Biochemist: A tryptophan sits on a helix of our target, a DUF4327 domain-containing protein from Cyanophyceae, with two leucines about a turn away.

The target's sequence is: MSQQVIHPMVKLQHHVRSLVESNILKPSDSIWKIALLYGNEWHYWKQELLEFGFTMQDPVSELLAVEAWDEE

The starting minibinder, 84 residues long, is: HNNLSALEREARDLRAALDALDRVRKRVEARARGMSPLEIRRLAERLFEEELRGMSRGEARMARSYFGNFVILLIAYIMARARQ

Predicted complex (target, then binder):
């Protein structure tokens, strides 16, 4: 059995999923739109995304598809 | 009694504002090679004014509320890439 660690990016995923459900974002939109929405807080999320291998041009759908943020 | 419709209008306005700013970002990135931060700001402002002409009042208000932070993020991103 793998050990589950609650990653702060799960909170981001839940909020972004809600924005897609509300038609504020589309799954094909780039992560740039998330950066605009988060403003001053983007610095914290950007760091985690870069460590995982995301770029600003990647689609929201790829962010939402991540099932585990731990590298293990 | 129309709170749901007001929320739906706000969501549509926000989506339109984000779409417009994303179009400005793409156009600035395509032209930003060699630009100073001031030149990037001026270009972003010109392109944003073009987008505003096609917006409703609600869309424009929403887009303007994000524009300041947008420009800061865009300049920082472009300048960081230019130095790598």
């Amino acid at each position: 059995m793998s050990q589950q660690v609650i990653h702060p990016m799960v909170k981001l995923q839940h909020h972004v999923r809600s924005l897609v459900e509300s038609n504020i974002l589309k799954p094909s939109d780039s992560i740039w739109k998330i950066a605009l929405l988060y403003g001053n807080e983007w610095h914290y999320w950007k760091q985690e995304l870069l460590e995982f291998g995301f770029t600003m041009q990647d689609p929201v759908s790829e962010l939402l598809a991540v099932e585990a943020w731990d590298e293990e | 009694h129309n709170n749901l419709s007001a929320l739906e209008r706000e969501a549509r306005d926000l989506r339109a504002a984000l779409d417009a700013l994303d179009r400005v970002r793409k156009r600035v990135e395509a032209r930003a090679r060699g630009m100073s931060p001031l030149e990037i700001r001026r270009l972003a402002e010109r392109l944003f004014e073009e987008e505003l002409r096609g917006m409703s009042r609600g869309e424009a208000r929403m887009a303007r509320s994000y524009f300041g932070n947008f420009v800061i993020l865009l300049i920082a991103y472009i300048m960081a890439r230019a130095r790598q």

Structural biologist: Every structure and outcome here is computed, and none comes from an assay. In the starting model, binder helix 1 lies against target I24, K33, L36 and L37, while helix 3 covers that tryptophan, W32, and its neighbours.

Biochemist: With the substitution L73A, would the binder be expected to hold the target more firmly?

Structural biologist: No, far less firmly in the prediction. L73 on helix 3 rests against target A35, and with alanine the binder cannot be placed reliably. A methyl group probably fills too little space. The start remains the running best.

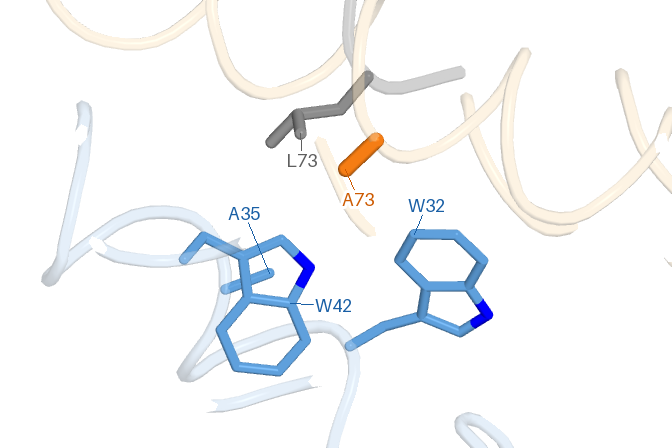
L73A near target W32, A35 and W42, with the old side chain gray, the new one orange and target residues blue. In every panel, a dashed line is a polar contact in that particular model; the text follows the consensus of the predictions, so the two can differ.

Biochemist: Is predicted binding enhanced by Y66L?

Structural biologist: No, it is computed as essentially unaltered. The helix 3 tyrosine lies against target L36 and L37, whereas leucine only grazes L36. The ring seems dispensable, but we keep the start.

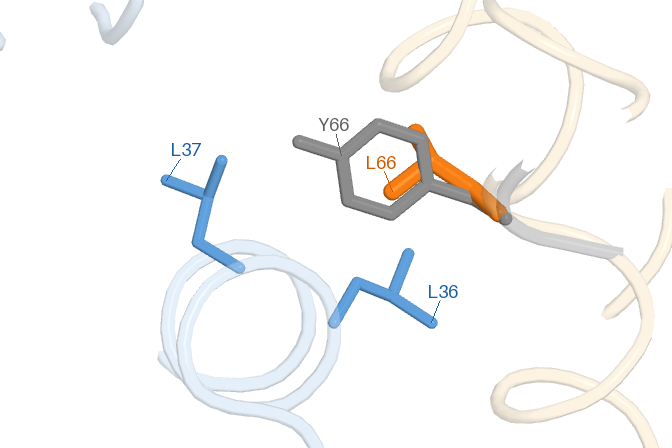
Y66L beside target L36 and L37.

Biochemist: What do L14S and L18R together do in the model?

Structural biologist: They greatly weaken predicted binding. These helix 1 leucines cover target I24, K33, L36 and L37 between them, and the candidate has no dependable placement. Polar side chains probably suit this greasy patch poorly, though I can't apportion the blame.

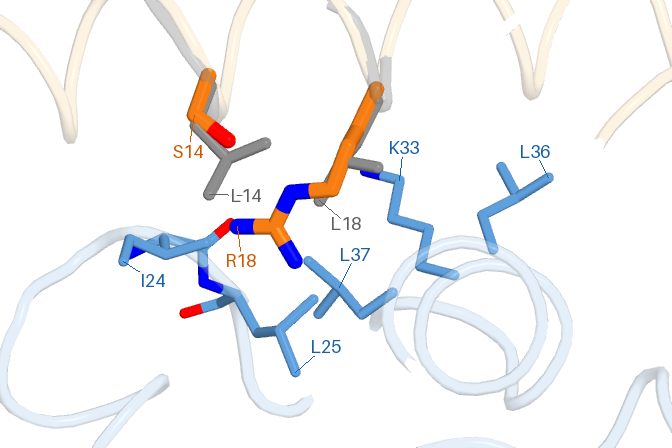
L14S and L18R laid onto the earlier design's pose, with target I24, K33, L36 and L37.

Biochemist: Is L7A predicted to strengthen or weaken binding?

Structural biologist: It is predicted to strengthen it. Neither residue at this helix 1 position touches the target consistently, so the contacts don't explain the gain. L7A enters the running best.

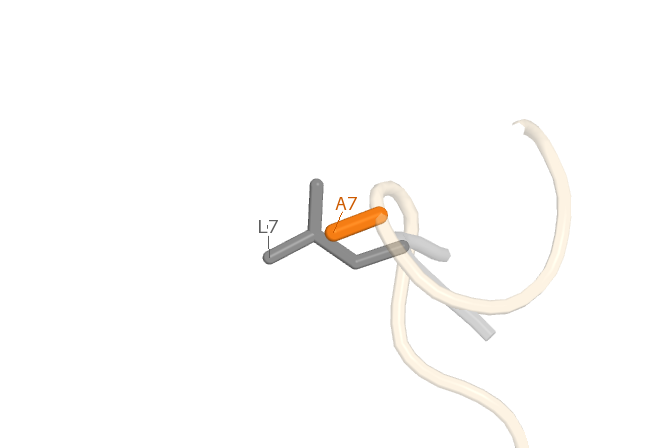
L7A, with no target residue close enough to be drawn.

Biochemist: Tell me if E29K with L73F compromises modelled binding.

Structural biologist: Yes, modelled binding is badly compromised. Binder E29 on helix 1 hydrogen-bonds to target Q57, which lysine hardly reaches. F73 keeps leucine's contacts with target W32 and A35, but binder Y77 comes off W32. The lost bond or the added bulk could be responsible.

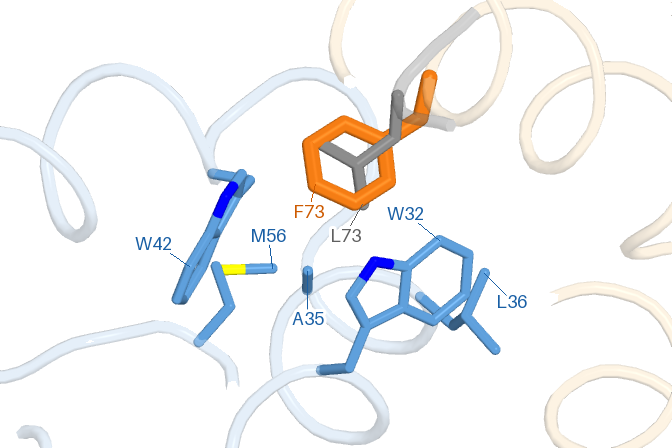
L73F among target W32, A35, L36, W42 and M56.

Biochemist: Would Y66V give a firmer predicted hold?

Structural biologist: No, the predicted hold is looser. Tyrosine leans on target L36, while valine just brushes it. Binder L21 also loses L36, although L73 gains target W42. Since leucine is tolerated here, valine's shorter reach or poorer fit to a helix may be the trouble.

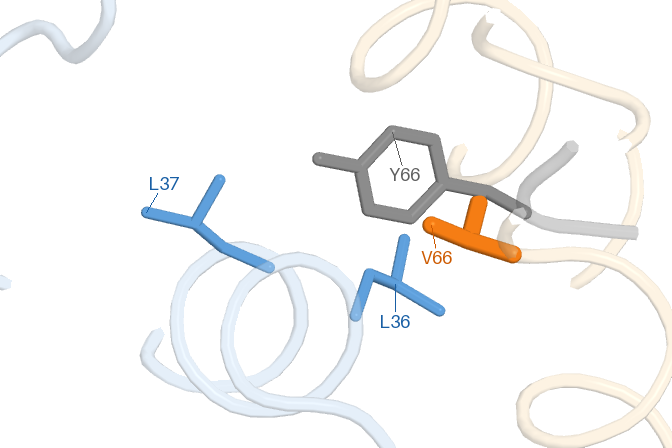
Y66V beside target L36 and L37.

Biochemist: Does N69Q enhance computed binding?

Structural biologist: No, computed binding is much the same. This helix 3 asparagine skims target G39 and N40. The longer glutamine settles against G39 without evident benefit, so N69 stays.

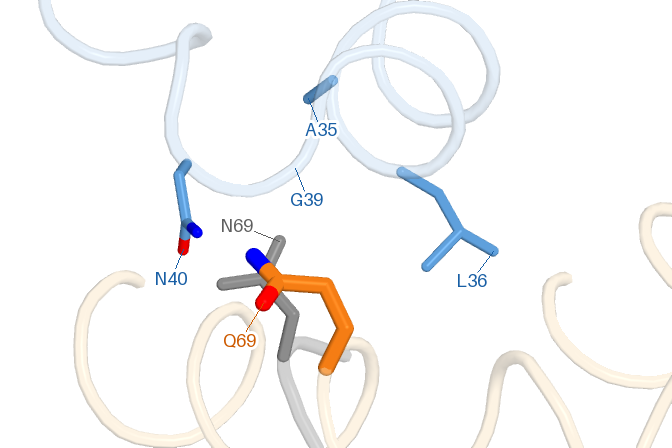
N69Q near target A35, L36, G39 and N40.

Biochemist: What happens with F70L plus L74F?

Structural biologist: Predicted binding strengthens, and both join the running best. On helix 3, position 70 still meets target L36, while position 74 loses W32. Binder N69 gains a hydrogen bond to the L36 backbone and L73 reaches target W42, though binder L18, E29 and Y66 lose their contacts with K33, Q57 and L36, respectively. The helix may seat better, but neither substitution can take the credit alone.

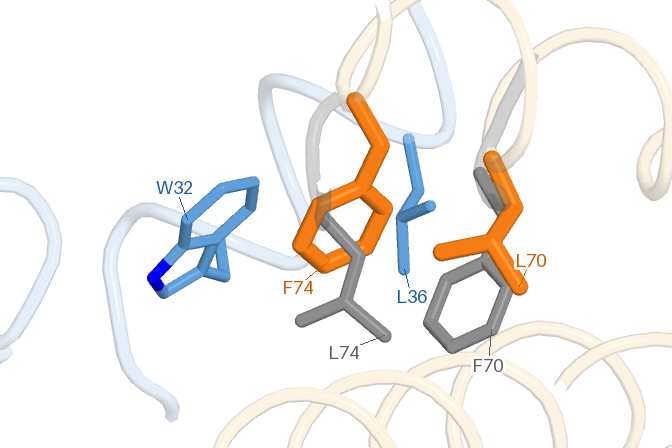
F70L and L74F with target W32 and L36.

Biochemist: Is N69R with I72N predicted to strengthen or weaken binding?

Structural biologist: Neither; predicted binding stays about level. Arginine keeps the bond to target L36's backbone and adds one to L37's, while nearby position 72 loses its faint touch on target N40. Packing grows elsewhere too, yet extra contacts need not make a better candidate, and neither substitution is kept.

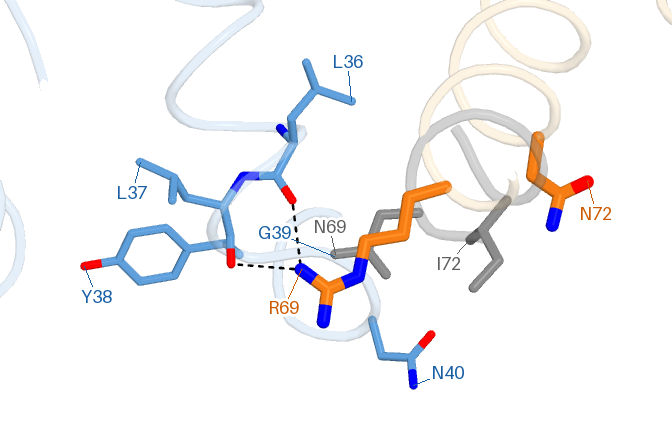
N69R and I72N along target L36 through N40.

Biochemist: Tell me whether R15P with L73F harms predicted binding.

Structural biologist: Yes, predicted binding suffers greatly. Binder R15 hydrogen-bonds to target N23's backbone and touches I24 and K26. Proline keeps only I24 and may distort helix 1. Meanwhile, F73 trades target W32 and L36 for G39. Either change could hurt.

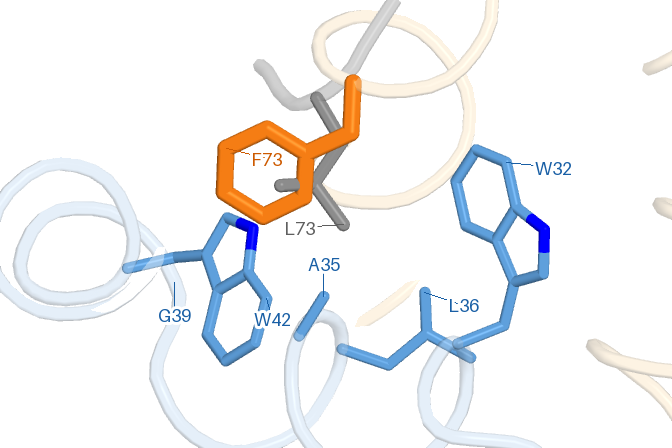
L73F among target W32, A35, L36, G39 and W42.

Biochemist: With L18F and L70I, would the modelled binder grip more firmly?

Structural biologist: No, the modelled grip is far weaker. Both leucines meet the target helix, L18 at L37 and L70 at L36, and no trustworthy arrangement emerges once they are replaced. The substitutions remain hydrophobic, which suggests that shape matters too.

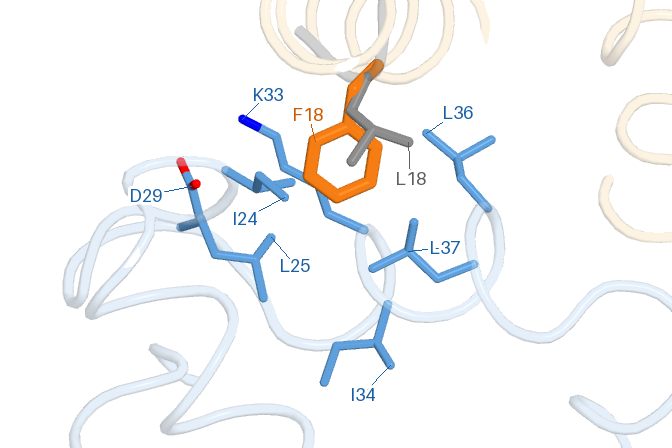
L18F near target I24, K33, L36 and L37.

Biochemist: Is predicted binding enhanced by D19H with L21Y?

Structural biologist: No, it is predicted to be sharply diminished. On helix 1, D19 forms a salt bridge with target K33, despite lying near target D29, and L21 grazes L36. This candidate's placement is uncertain, so the lost charge pairing and tyrosine's bulk are only possible causes.

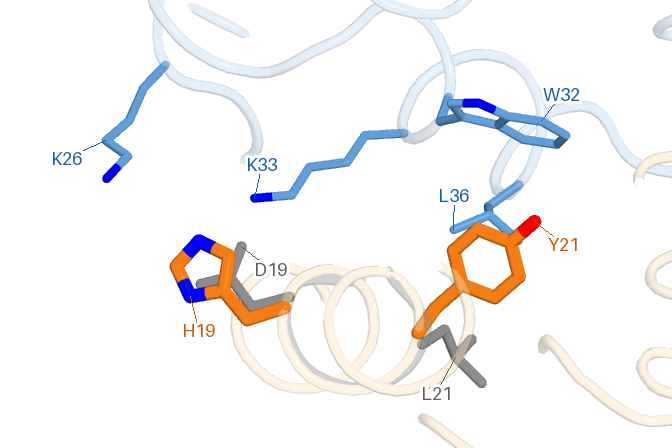
D19H and L21Y laid onto the earlier design's pose, with target K26, W32, K33 and L36.

Biochemist: What does A6P do?

Structural biologist: Nothing notable; predicted binding holds steady. Neither residue makes lasting contact with the target, and proline is perhaps tolerated this close to the start of helix 1. We keep A6.

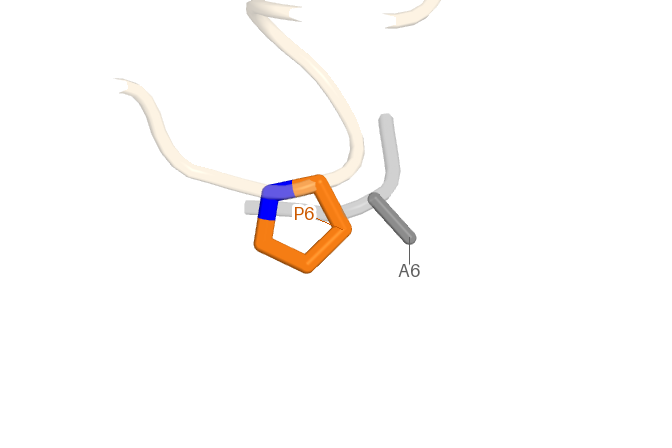
A6P, with no target residue near enough to show.

Biochemist: Should we expect A32S with F74L to strengthen or weaken binding?

Structural biologist: The pair is predicted to strengthen it, and both are carried forward. Binder position 32 sits in a loop, without steady target contact before or after. Restoring L74 recovers packing against target W32, while binder L18 regains K33 and Y77 picks up M56. That renewed packing is a plausible cause, though the serine may contribute.

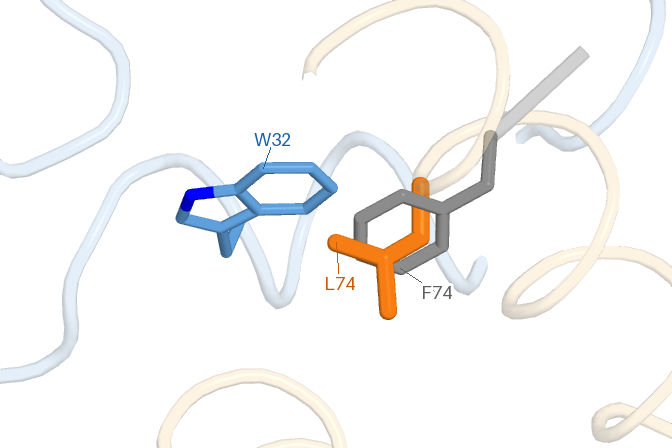
F74L beside target W32.

Biochemist: Tell me if L73F with L74W compromises computed binding.

Structural biologist: Yes, computed binding falls steeply. Position 73 shifts from target A35 and W42 to G39 and N40. W74 still meets target W32, but binder L18 loses K33 and Y77 loses M56. The larger rings may keep helix 3 from seating properly.

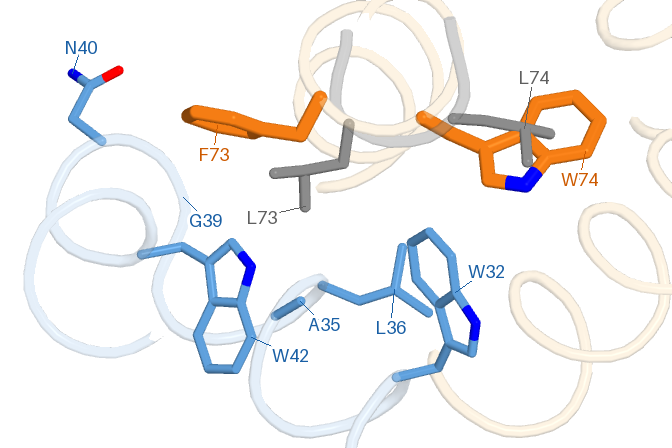
L73F and L74W with target W32, A35, G39, N40 and W42.

Biochemist: Would N69E with R83A be expected to hold on more firmly?

Structural biologist: No, less firmly, by the prediction. Glutamate still touches target G39, but its side chain cannot donate asparagine's hydrogen bond to the L36 backbone. Position 83, at the end of helix 3, has no steady contact either way, so I suspect the lost bond.

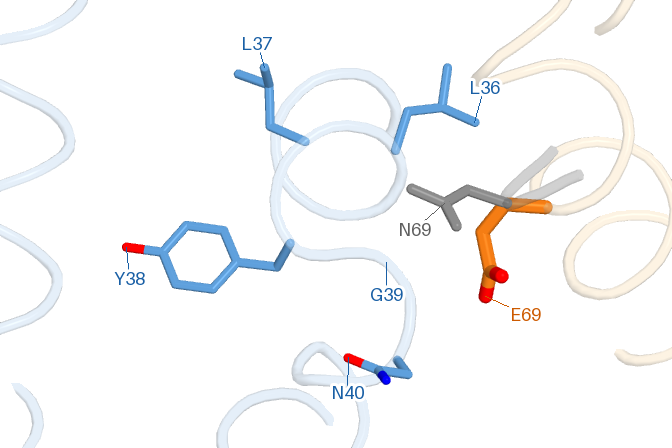
N69E along target L36 through N40.

Biochemist: Is modelled binding enhanced by S32A with N69L?

Structural biologist: No, modelled binding is greatly diminished. Binder position 32 stays off the target. L69 lies against target L36 and G39 but forfeits the backbone bond. Binder L21 and Y66 regain L36, and E29 regains Q57, apparently without compensating. That points again to the bond, although the loop reversal may matter too.

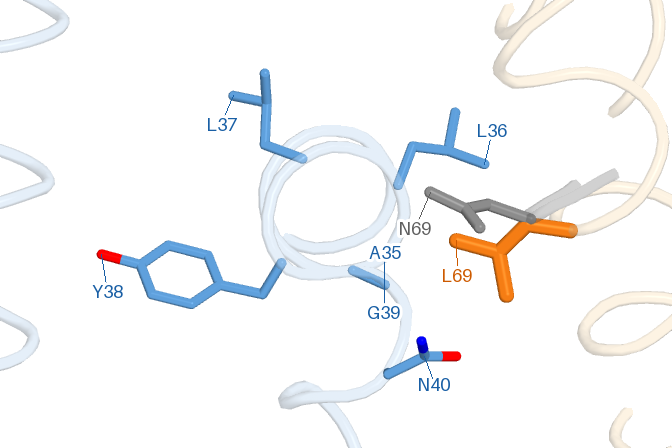
N69L along target A35 through N40.

Biochemist: What do A11T and I72S do?

Structural biologist: Little; predicted binding is about the same. On helix 1, threonine keeps alanine's contact with target I24 and adds N23, against which binder R15 now also packs. Position 72 stays out of contact, and binder L74 loses W32. The running best is unchanged.

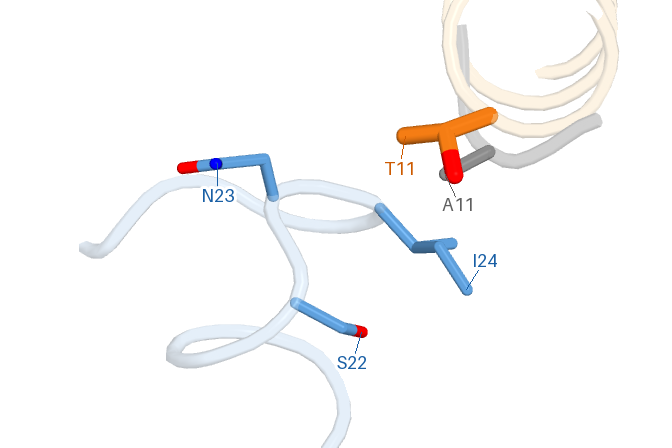
A11T near target S22, N23 and I24.

Biochemist: Which candidate is best overall?

Structural biologist: The one carrying L7A, A32S and F70L, with leucine back at position 74. It is predicted to bind far better than the start, and its interface is modelled with confidence.

Its sequence is: HNNLSAAEREARDLRAALDALDRVRKRVEARSRGMSPLEIRRLAERLFEEELRGMSRGEARMARSYFGNLVILLIAYIMARARQ

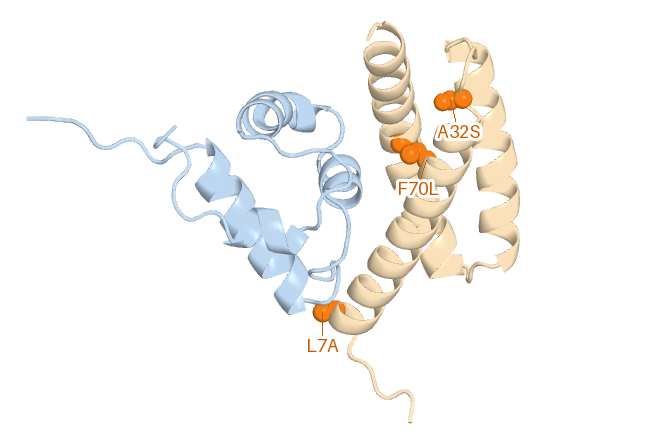
The whole final complex, with the target pale blue, the binder pale orange and side chains that differ from the start as orange spheres.

Biochemist: So what does this target want from a binder?

Structural biologist: The predictions favor medium-sized hydrophobic side chains bordered by specific polar contacts. On helix 1, A11, L14 and L18 cover the patch around target I24, L36 and L37. Beside them, binder R15 bonds to the N23 backbone, acidic D19 pairs with K33, and R25 rests on W32.

On helix 3, they favor leucines: L70 against target L36, L73 against A35 and W42, and L74 against W32. Binder Y77 offers a ring to W32 and M56 and a hydrogen bond to Q57. Position 69 does best with a hydrogen-bond donor, such as asparagine or arginine, for the L36 backbone, and position 66 accepts tyrosine or leucine.

The predictions argue against alanine at binder position 73 and valine at 66. Less certainly, because these substitutions come in pairs, they disfavor phenylalanine at 73, glutamate or leucine at 69, proline at 15, replacing the leucines at 14 and 18, and giving up the acid at 19.